# Mutating a minibinder against the nucleoid-associated protein BGX16_2183

The target was the bacterial nucleoid-associated protein BGX16_2183, or possibly one domain of it. Its site is mostly helical and rich in methionine and leucine, with several glutamines alongside and a loop near the C-terminus.

Target sequence: MNMQKMLKDLQKMQSKMVKAQNDLQAQSFEAEAGGGMVKVVLNGQGIMTSIKIHPDAVDKDDVEALEDLIMAAVNSATKKKDDTSKASMEELTAGMRIPGLM

Starting minibinder, 87 residues: SVEERFERRRAGLKDQSPDLRKMAVKLLDMAEAVVFAVLGGGKLKGKKKEKGEKLAEEIIASVDGTLADLIEQNMTPAQFARAARNQ

Predicted complex (target, then binder):
């Protein structure tokens, strides 16, 4: 068993995990609702970094419609973030090998 | 024992998302194999044993740091509130 190779492989895997985490956090996840009436952008932590509401989406007599558009846009962007995070973790874990077991 | 130390860490992941747990368990499995190898399966003596033990502790500390970062950045607001209430 090459102990130096095993240690190097572990360190490389840790570096890949940190890099994947940083890359996800640097990504932006955009979604819109109502044909573009509401647009939101989330980062990889799910923090909203931008929201744009077209003035035509605002009806003082029907605030619930605007609330629905905002929720739809946020939920859609959240799903994109979650799908990307899951794919990244699956790719990373699929490449891992346990020294001495396989 | 090494096995007990790593099992405790795996058990500590029970409240994390399934995807995070899967990734963290794979990291812990790999780290455990490396730690067992650097300890020579318990057969090292003298200065070689001391060097192996020091390296094993460095590996465990490094892995703990990586896991802590992953957990902190993947905690949802609901998970954060629940963890704070239970602590």
């Amino acid at each position: 068993m090459n102990m130096q190779k095993m240690l190097k492989d572990l360190q490389k895997m840790q570096s890949k995990m940190v890099k994947a985490q940083n890359d996800l956090q640097a990504q932006s996840f955009e979604a819109e609702a109502g044909g573009g009436m509401v647009k939101v952008v989330l980062n990889g932590q799910g923090i909203m970094t931008s929201i744009k509401i077209h003035p035509d989406a605002v009806d003082k007599d029907d605030v619930e419609a605007l609330e629905d558009l905002i929720m739809a846009a946020v939920n859609s962007a959240t799903k994109k973030k979650d799908d990307t995070s899951k794919a990244s973790m699956e790719e990373l874990t699929a490449g891992m090998r346990i020294p001495g077991l396989m | 024992s090494v096995e007990e130390r790593f099992e405790r860490r795996r058990a500590g992941l029970k409240d994390q998302s399934p995807d995070l747990r899967k990734m963290a368990v794979k990291l812990l499995d790999m780290a455990e194999a490396v730690v067992f190898a650097v300890l020579g399966g318990g057969k090292l003596k003298g200065k070689k044993k001391e060097k192996g033990e020091k390296l094993a502790e460095e590996i465990i500390a490094s892995v703990d740091g990586t896991l802590a970062d992953l957990i902190e950045q993947n905690m949802t607001p609901a998970q954060f509130a629940r963890a704070a209430r239970n602590q």

All structures and binding outcomes here are predictions from a computational model, and none was measured.

At the start, binder helix 2 laid M23, L27, M30, A31 and V34 along a hydrophobic surface that included target L7, L10, M13, M17 and M89. From helix 3, L55 and I59 met target L7, while S62 and T66 hydrogen-bonded to target Q14. Each round made one mutation in the parent, meaning the best design so far.

## Round 1: M23Y

With M23Y, the modelled complex appeared less stable than the parent. Binder M23, on helix 2, had nestled among target M17, M89 and T93, whereas the tyrosine variant could not be placed reliably. A flexible methionine can bend around such neighbours, and a rigid ring with a polar tip probably could not.

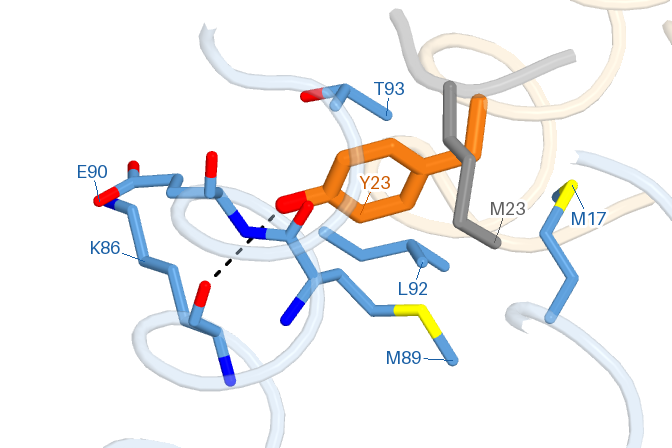
M23Y beside target M17, M89, L92 and T93, with the old side chain gray, the new one orange and target residues blue. Here and below, any dashes link polar atoms that lie close in one sampled model; the description keeps to bonds found in a majority of the models.

## Round 2: S62R

S62R was predicted to weaken binding. The serine on helix 3 had made side-chain and backbone hydrogen bonds with target Q14, and the arginine variant had no dependable binding geometry. Arginine is a good donor, but was probably too long for so close an approach.

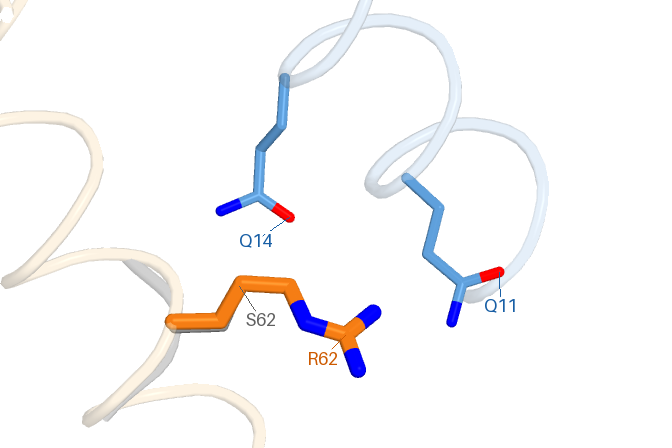
S62R with target Q11 and Q14.

## Round 3: M30H

Predicted affinity after M30H stood below the parent's. Binder M30 had reached from the middle of helix 2 to target D9, L10, M13 and P99. With histidine the pose became uncertain, which suggests that a polar ring was a poor substitute for a pliable chain in these largely nonpolar surroundings.

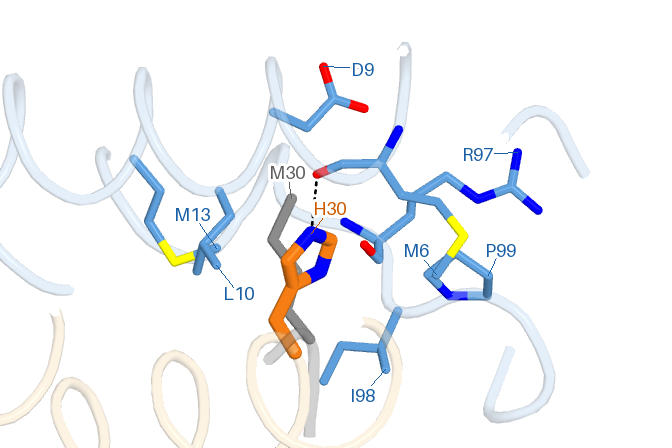
M30H among target D9, L10, M13 and P99.

## Round 4: I59F

The prediction classed I59F as affinity-reducing. Binder I59, on helix 3, had rested against target L7, and no trustworthy arrangement emerged for the mutant. Both side chains are hydrophobic, so the likelier problem was the ring's size or shape.

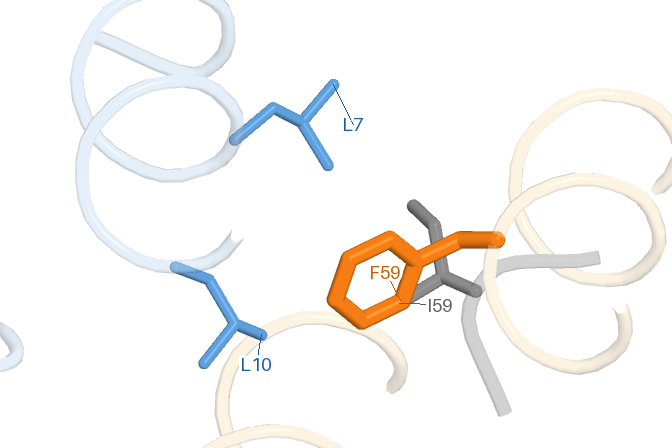
I59F with target L7 and L10.

## Round 5: D19Y

Under D19Y, the computed interface became neither clearly stronger nor weaker. The aspartate, early in helix 2, had only grazed target K86 and M89, and tyrosine packed against both. Elsewhere, binder P77 gained contact with target I47, while binder K26 lost target M96. These changes may have cancelled out, and the starting design remained the parent.

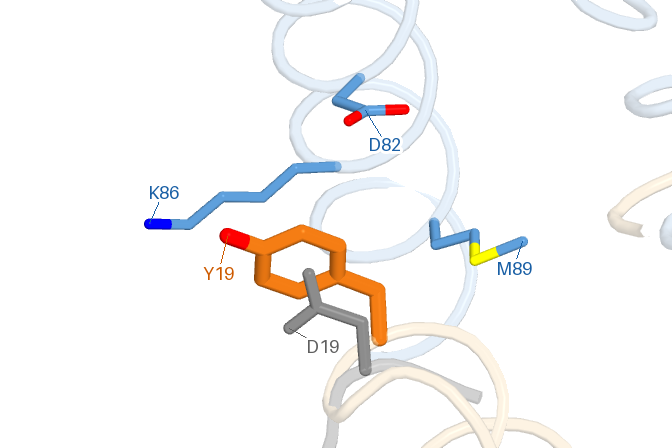
D19Y near target D82, K86 and M89.

## Round 6: I59Y

The complex carrying I59Y looked less stable than the parent in the model. Isoleucine's contact with target L7 again gave way to an ill-defined pose. Since phenylalanine had also lost ground, the aromatic bulk was a more plausible cause than the hydroxyl.

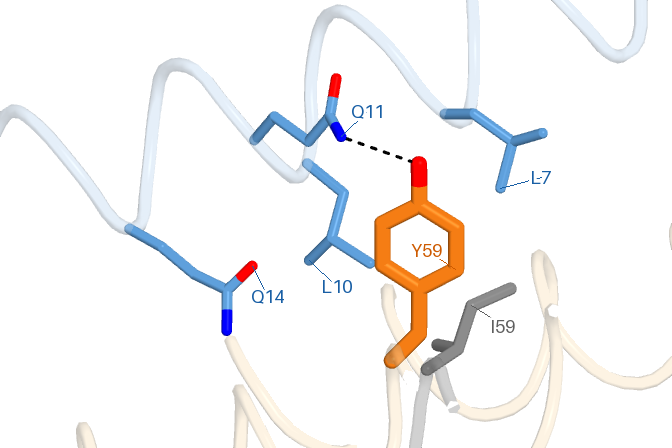
I59Y with target L7, L10, Q11 and Q14.

## Round 7: A31M

In the calculations, A31M weakened binding. The methyl group of binder A31, on helix 2, had sat against target L10, and the methionine variant found no convincing fit. My reading is that the helices approached too closely here to admit a longer side chain.

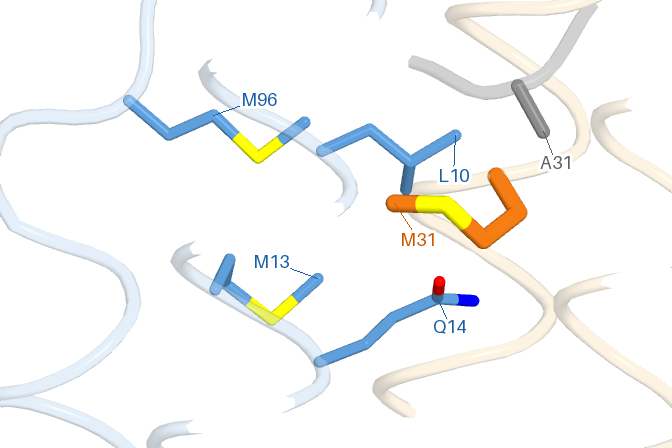
A31M with target L10, M13, Q14 and M96.

## Round 8: S62T

Expected affinity after S62T fell below that of the parent. Threonine kept a hydroxyl, but the model was too unsure of the complex to show whether the hydrogen bonding to target Q14 survived. Taken with S62R, this suggests a position with little room even for an extra methyl group.

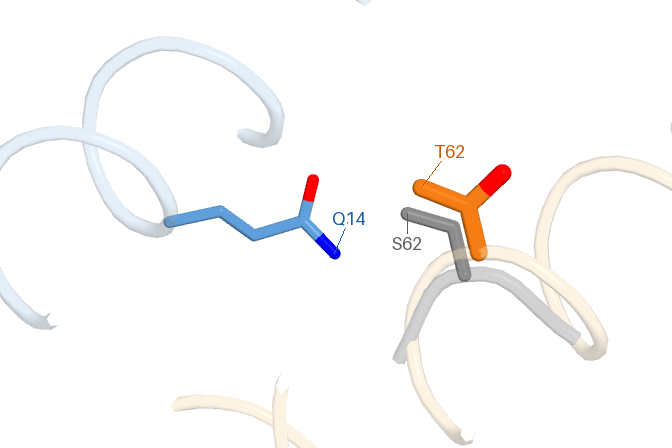
S62T beside target Q14.

## Round 9: D69W

D69W was classed as affinity-enhancing in the prediction. The aspartate on helix 3 had made no lasting contact with the target, whereas tryptophan lay across target V18, Q21 and N22. On helix 2, binder A33 also picked up target P99, and binder A37 reached target M3.

An indole has the reach that aspartate lacks, and its broad face can cover both a valine and the flanks of polar side chains. It probably helped by extending the interface onto unused surface. The D69W variant became the parent.

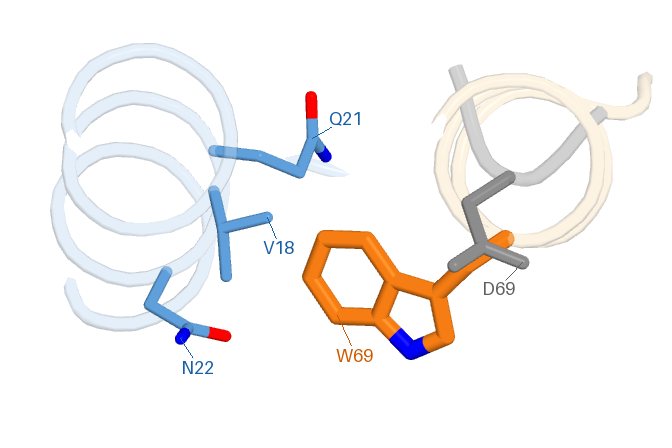
D69W with target V18, Q21 and N22.

## Round 10: V38Y

With V38Y, the interface was predicted to stay about as strong as the parent's. Valine, late in helix 2, had touched target M3, and tyrosine reached target L7 as well. Binder L27 gained target L10, but binder Q73 lost its backbone hydrogen bond with target Q45. This end of the helix seemed to have room for a ring without profiting from one, and valine was kept.

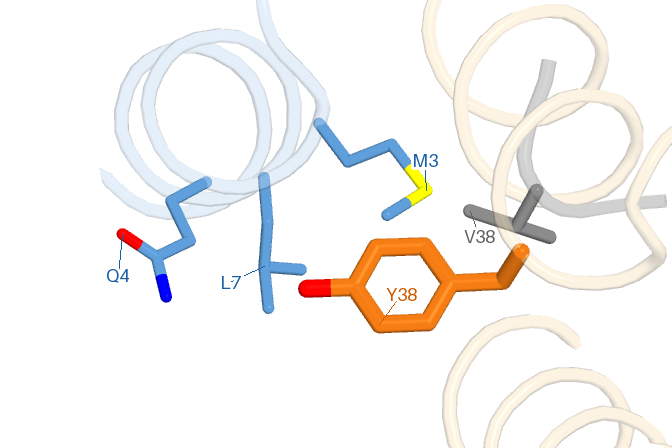
V38Y near target M3, Q4 and L7.

## Round 11: Q73V

Carrying Q73V, the modelled complex appeared about as stable as the parent. Binder Q73, on helix 3, had leaned on target Q21, hydrogen-bonded to target Q25 and made a backbone hydrogen bond with target Q45. Valine preserved all but the Q25 bond, and binder A37 slipped away from target M3. The Q25 bond thus seemed dispensable, perhaps because water could replace it. Glutamine stayed.

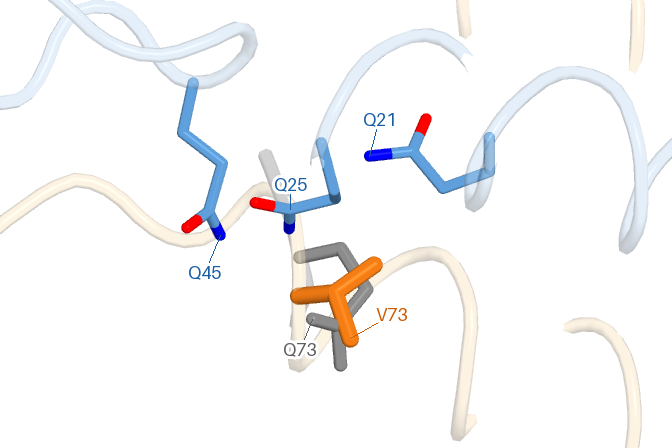
Q73V with target Q21, Q25 and Q45.

## Round 12: Q73N

Q73N was predicted to weaken binding greatly. Where glutamine had engaged target Q21, Q25 and Q45, asparagine left the binder without a reliable placement. A shorter amide might be badly positioned, but valine was also short and had been tolerated, so the contacts do not explain a loss this large.

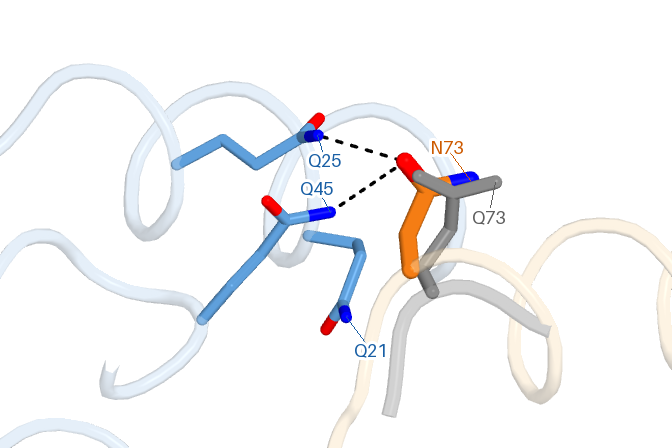
Q73N beside target Q21, Q25 and Q45.

## Round 13: L27Q

Computed affinity after L27Q stood far below the parent's. Binder L27, on helix 2, had been tucked against target M13, Q14 and M17, and the glutamine variant settled into no credible complex. Burying an amide between methionines would strip it of water with little compensation, which probably accounts for the drop.

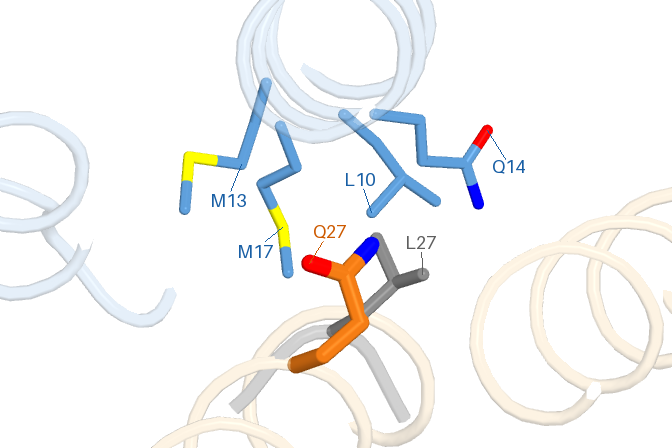
L27Q among target L10, M13, Q14 and M17.

## Round 14: L27F

The prediction classed L27F as strongly affinity-enhancing. Phenylalanine kept leucine's contacts with target M13, Q14 and M17 and added target L10 and M96. Aromatic rings pair well with methionine sulfur, and this one seemed to fill a space between the target's helix and loop that leucine had only partly occupied.

The surroundings shifted too. Binder D19 and L20 now packed against target M89, and D19 came close to the like-charged target E90. The backbone hydrogen bonds of binder S62 with target Q14 and binder Q73 with target Q45 were lost. L27F/D69W became the parent.

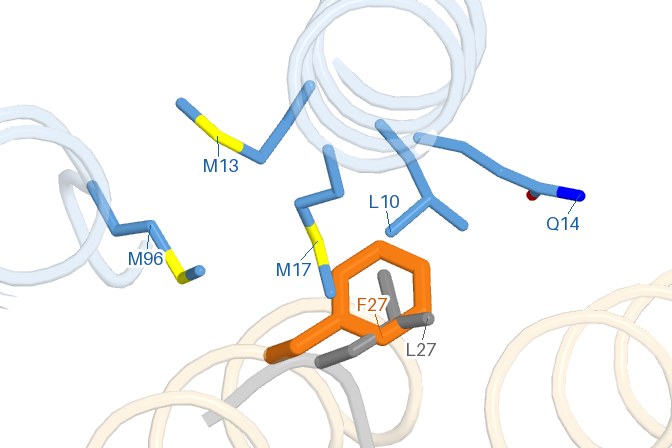
L27F among target L10, M13, Q14, M17 and M96.

## Round 15: D19A

Under D19A, the predicted interface became stronger. Alanine still touched target K86 and M89, but no longer held a negative charge near target E90, so relief of repulsion is the natural inference. Tyrosine had removed the same charge without benefit in round 5, though that was before the close approach to E90 appeared. D19A was carried forward with L27F/D69W.

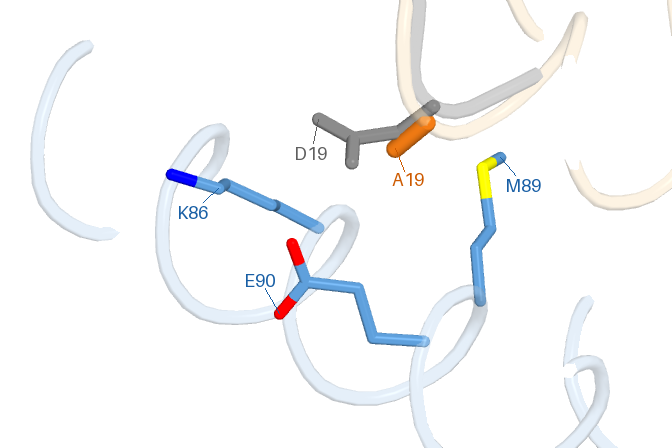
D19A with target K86, M89 and E90.

## Round 16: F80R

With F80R, the computed complex looked about as stable as the parent. Neither side chain at this helix 4 position made steady contact with the target, which probably explains why so drastic a chemical change mattered so little. Binder F27 lost its contact with target M13, and the mutation was not kept.

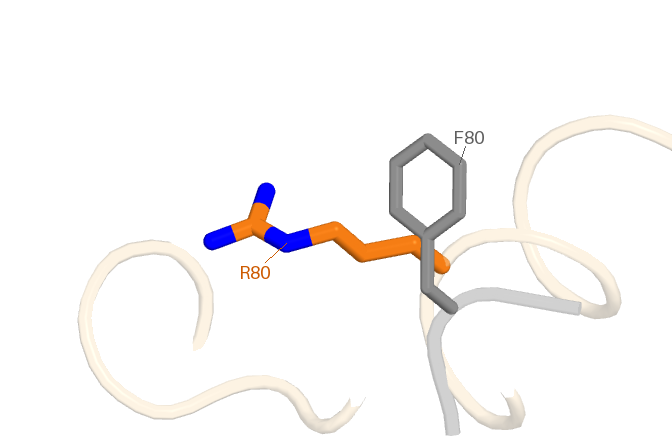
F80R, with no target residue near enough to be drawn.

## Round 17: F27K

F27K was predicted to weaken binding severely. The ring had been surrounded by target L10, M13, Q14, M17 and M96, and the lysine variant could not be positioned with any certainty. Lysine presumably gave up that packing while bringing a charge into a greasy pocket, echoing the result with glutamine.

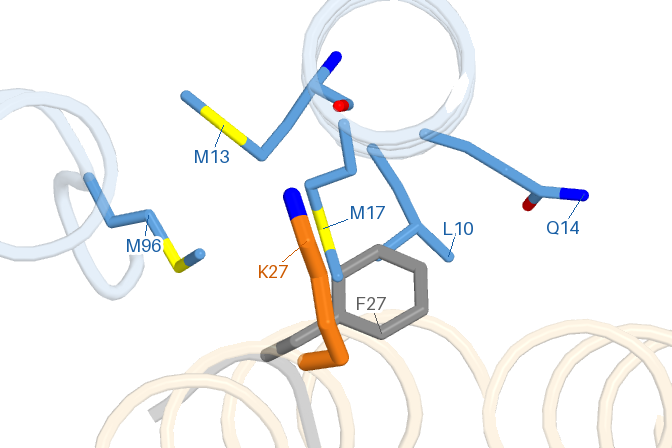
F27K laid onto the parent's pose, with target L10, M13, Q14, M17 and M96.

## Round 18: K26I

Modelled affinity after K26I was below the parent's. Binder K26, on helix 2, had lain along target T93, M96 and I98 while hydrogen-bonding to the T93 backbone. Isoleucine kept the packing but could not make the bond. Binder F27, D29 and A33 also lost their respective contacts with target M96, I98 and P99. The lysine may therefore have helped hold the target's loop against helix 2, and it was retained.

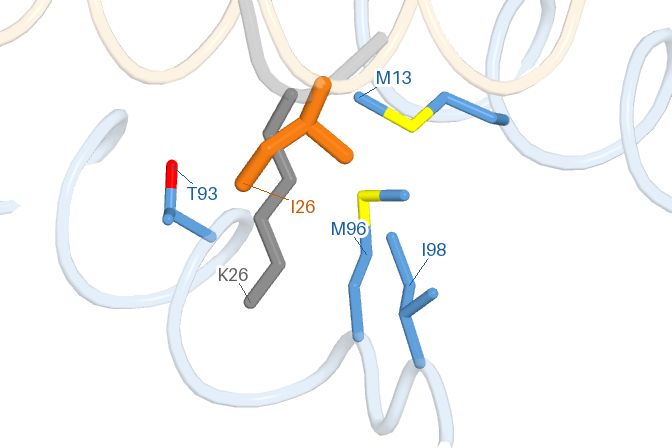
K26I with target M13, T93, M96 and I98.

## Round 19: Q73S

Q73S came out as affinity-neutral in the prediction. Serine kept glutamine's contact with target Q21 and its hydrogen bond to target Q25, but lost the one to target Q45. Binder S62 regained its backbone hydrogen bond with target Q14, possibly making up the difference. The parent was unchanged.

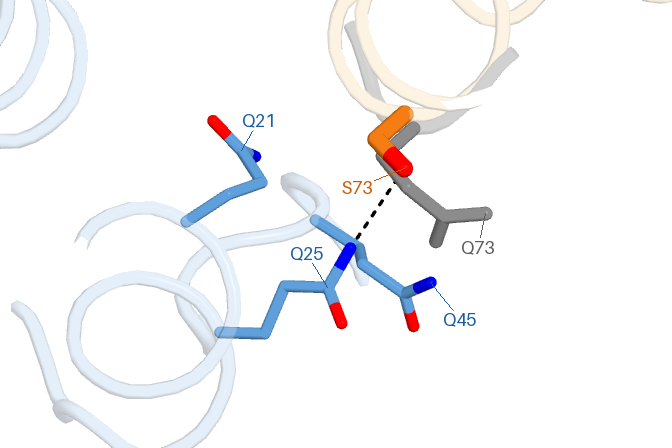
Q73S near target Q21, Q25 and Q45.

## The design carrying D19A/L27F/D69W

The best design overall was D19A/L27F/D69W, which was predicted to bind far better than the start and had a confidently modelled interface.

Final sequence: SVEERFERRRAGLKDQSPALRKMAVKFLDMAEAVVFAVLGGGKLKGKKKEKGEKLAEEIIASVDGTLAWLIEQNMTPAQFARAARNQ

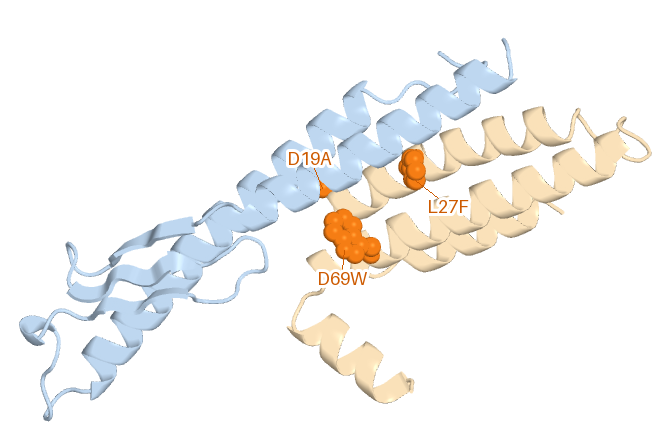
The whole final complex, with the target pale blue, the binder pale orange and the D19A/L27F/D69W side chains as orange spheres.

## What this target wants from a binder

The predictions favored a closely fitted hydrophobic face on binder helix 2. At its centre, position 27 did best as phenylalanine, spanning target L10, M13, M17 and M96, while glutamine and lysine there were very costly. On either side, positions 23 and 30 preferred flexible methionine to the polar rings tried, and position 31 preferred alanine to a longer chain. At the edges, the model favored lysine at 26, able to bond to the target T93 backbone, and alanine at 19 over an acid near target E90.

On binder helix 3, the predictions favored isoleucine over aromatics at 59, a small serine at 62 facing target Q14, and a broad tryptophan at 69 over target V18, Q21 and N22. Position 73 accepted glutamine, valine or serine, but asparagine was one to avoid. The mutations at binder positions 38 and 80 made little difference.

Extra bulk improved predicted binding where there seemed to be unfilled space or uncovered surface, at binder positions 27 and 69. It was disfavored at 31, 59 and 62, where the fit already appeared close.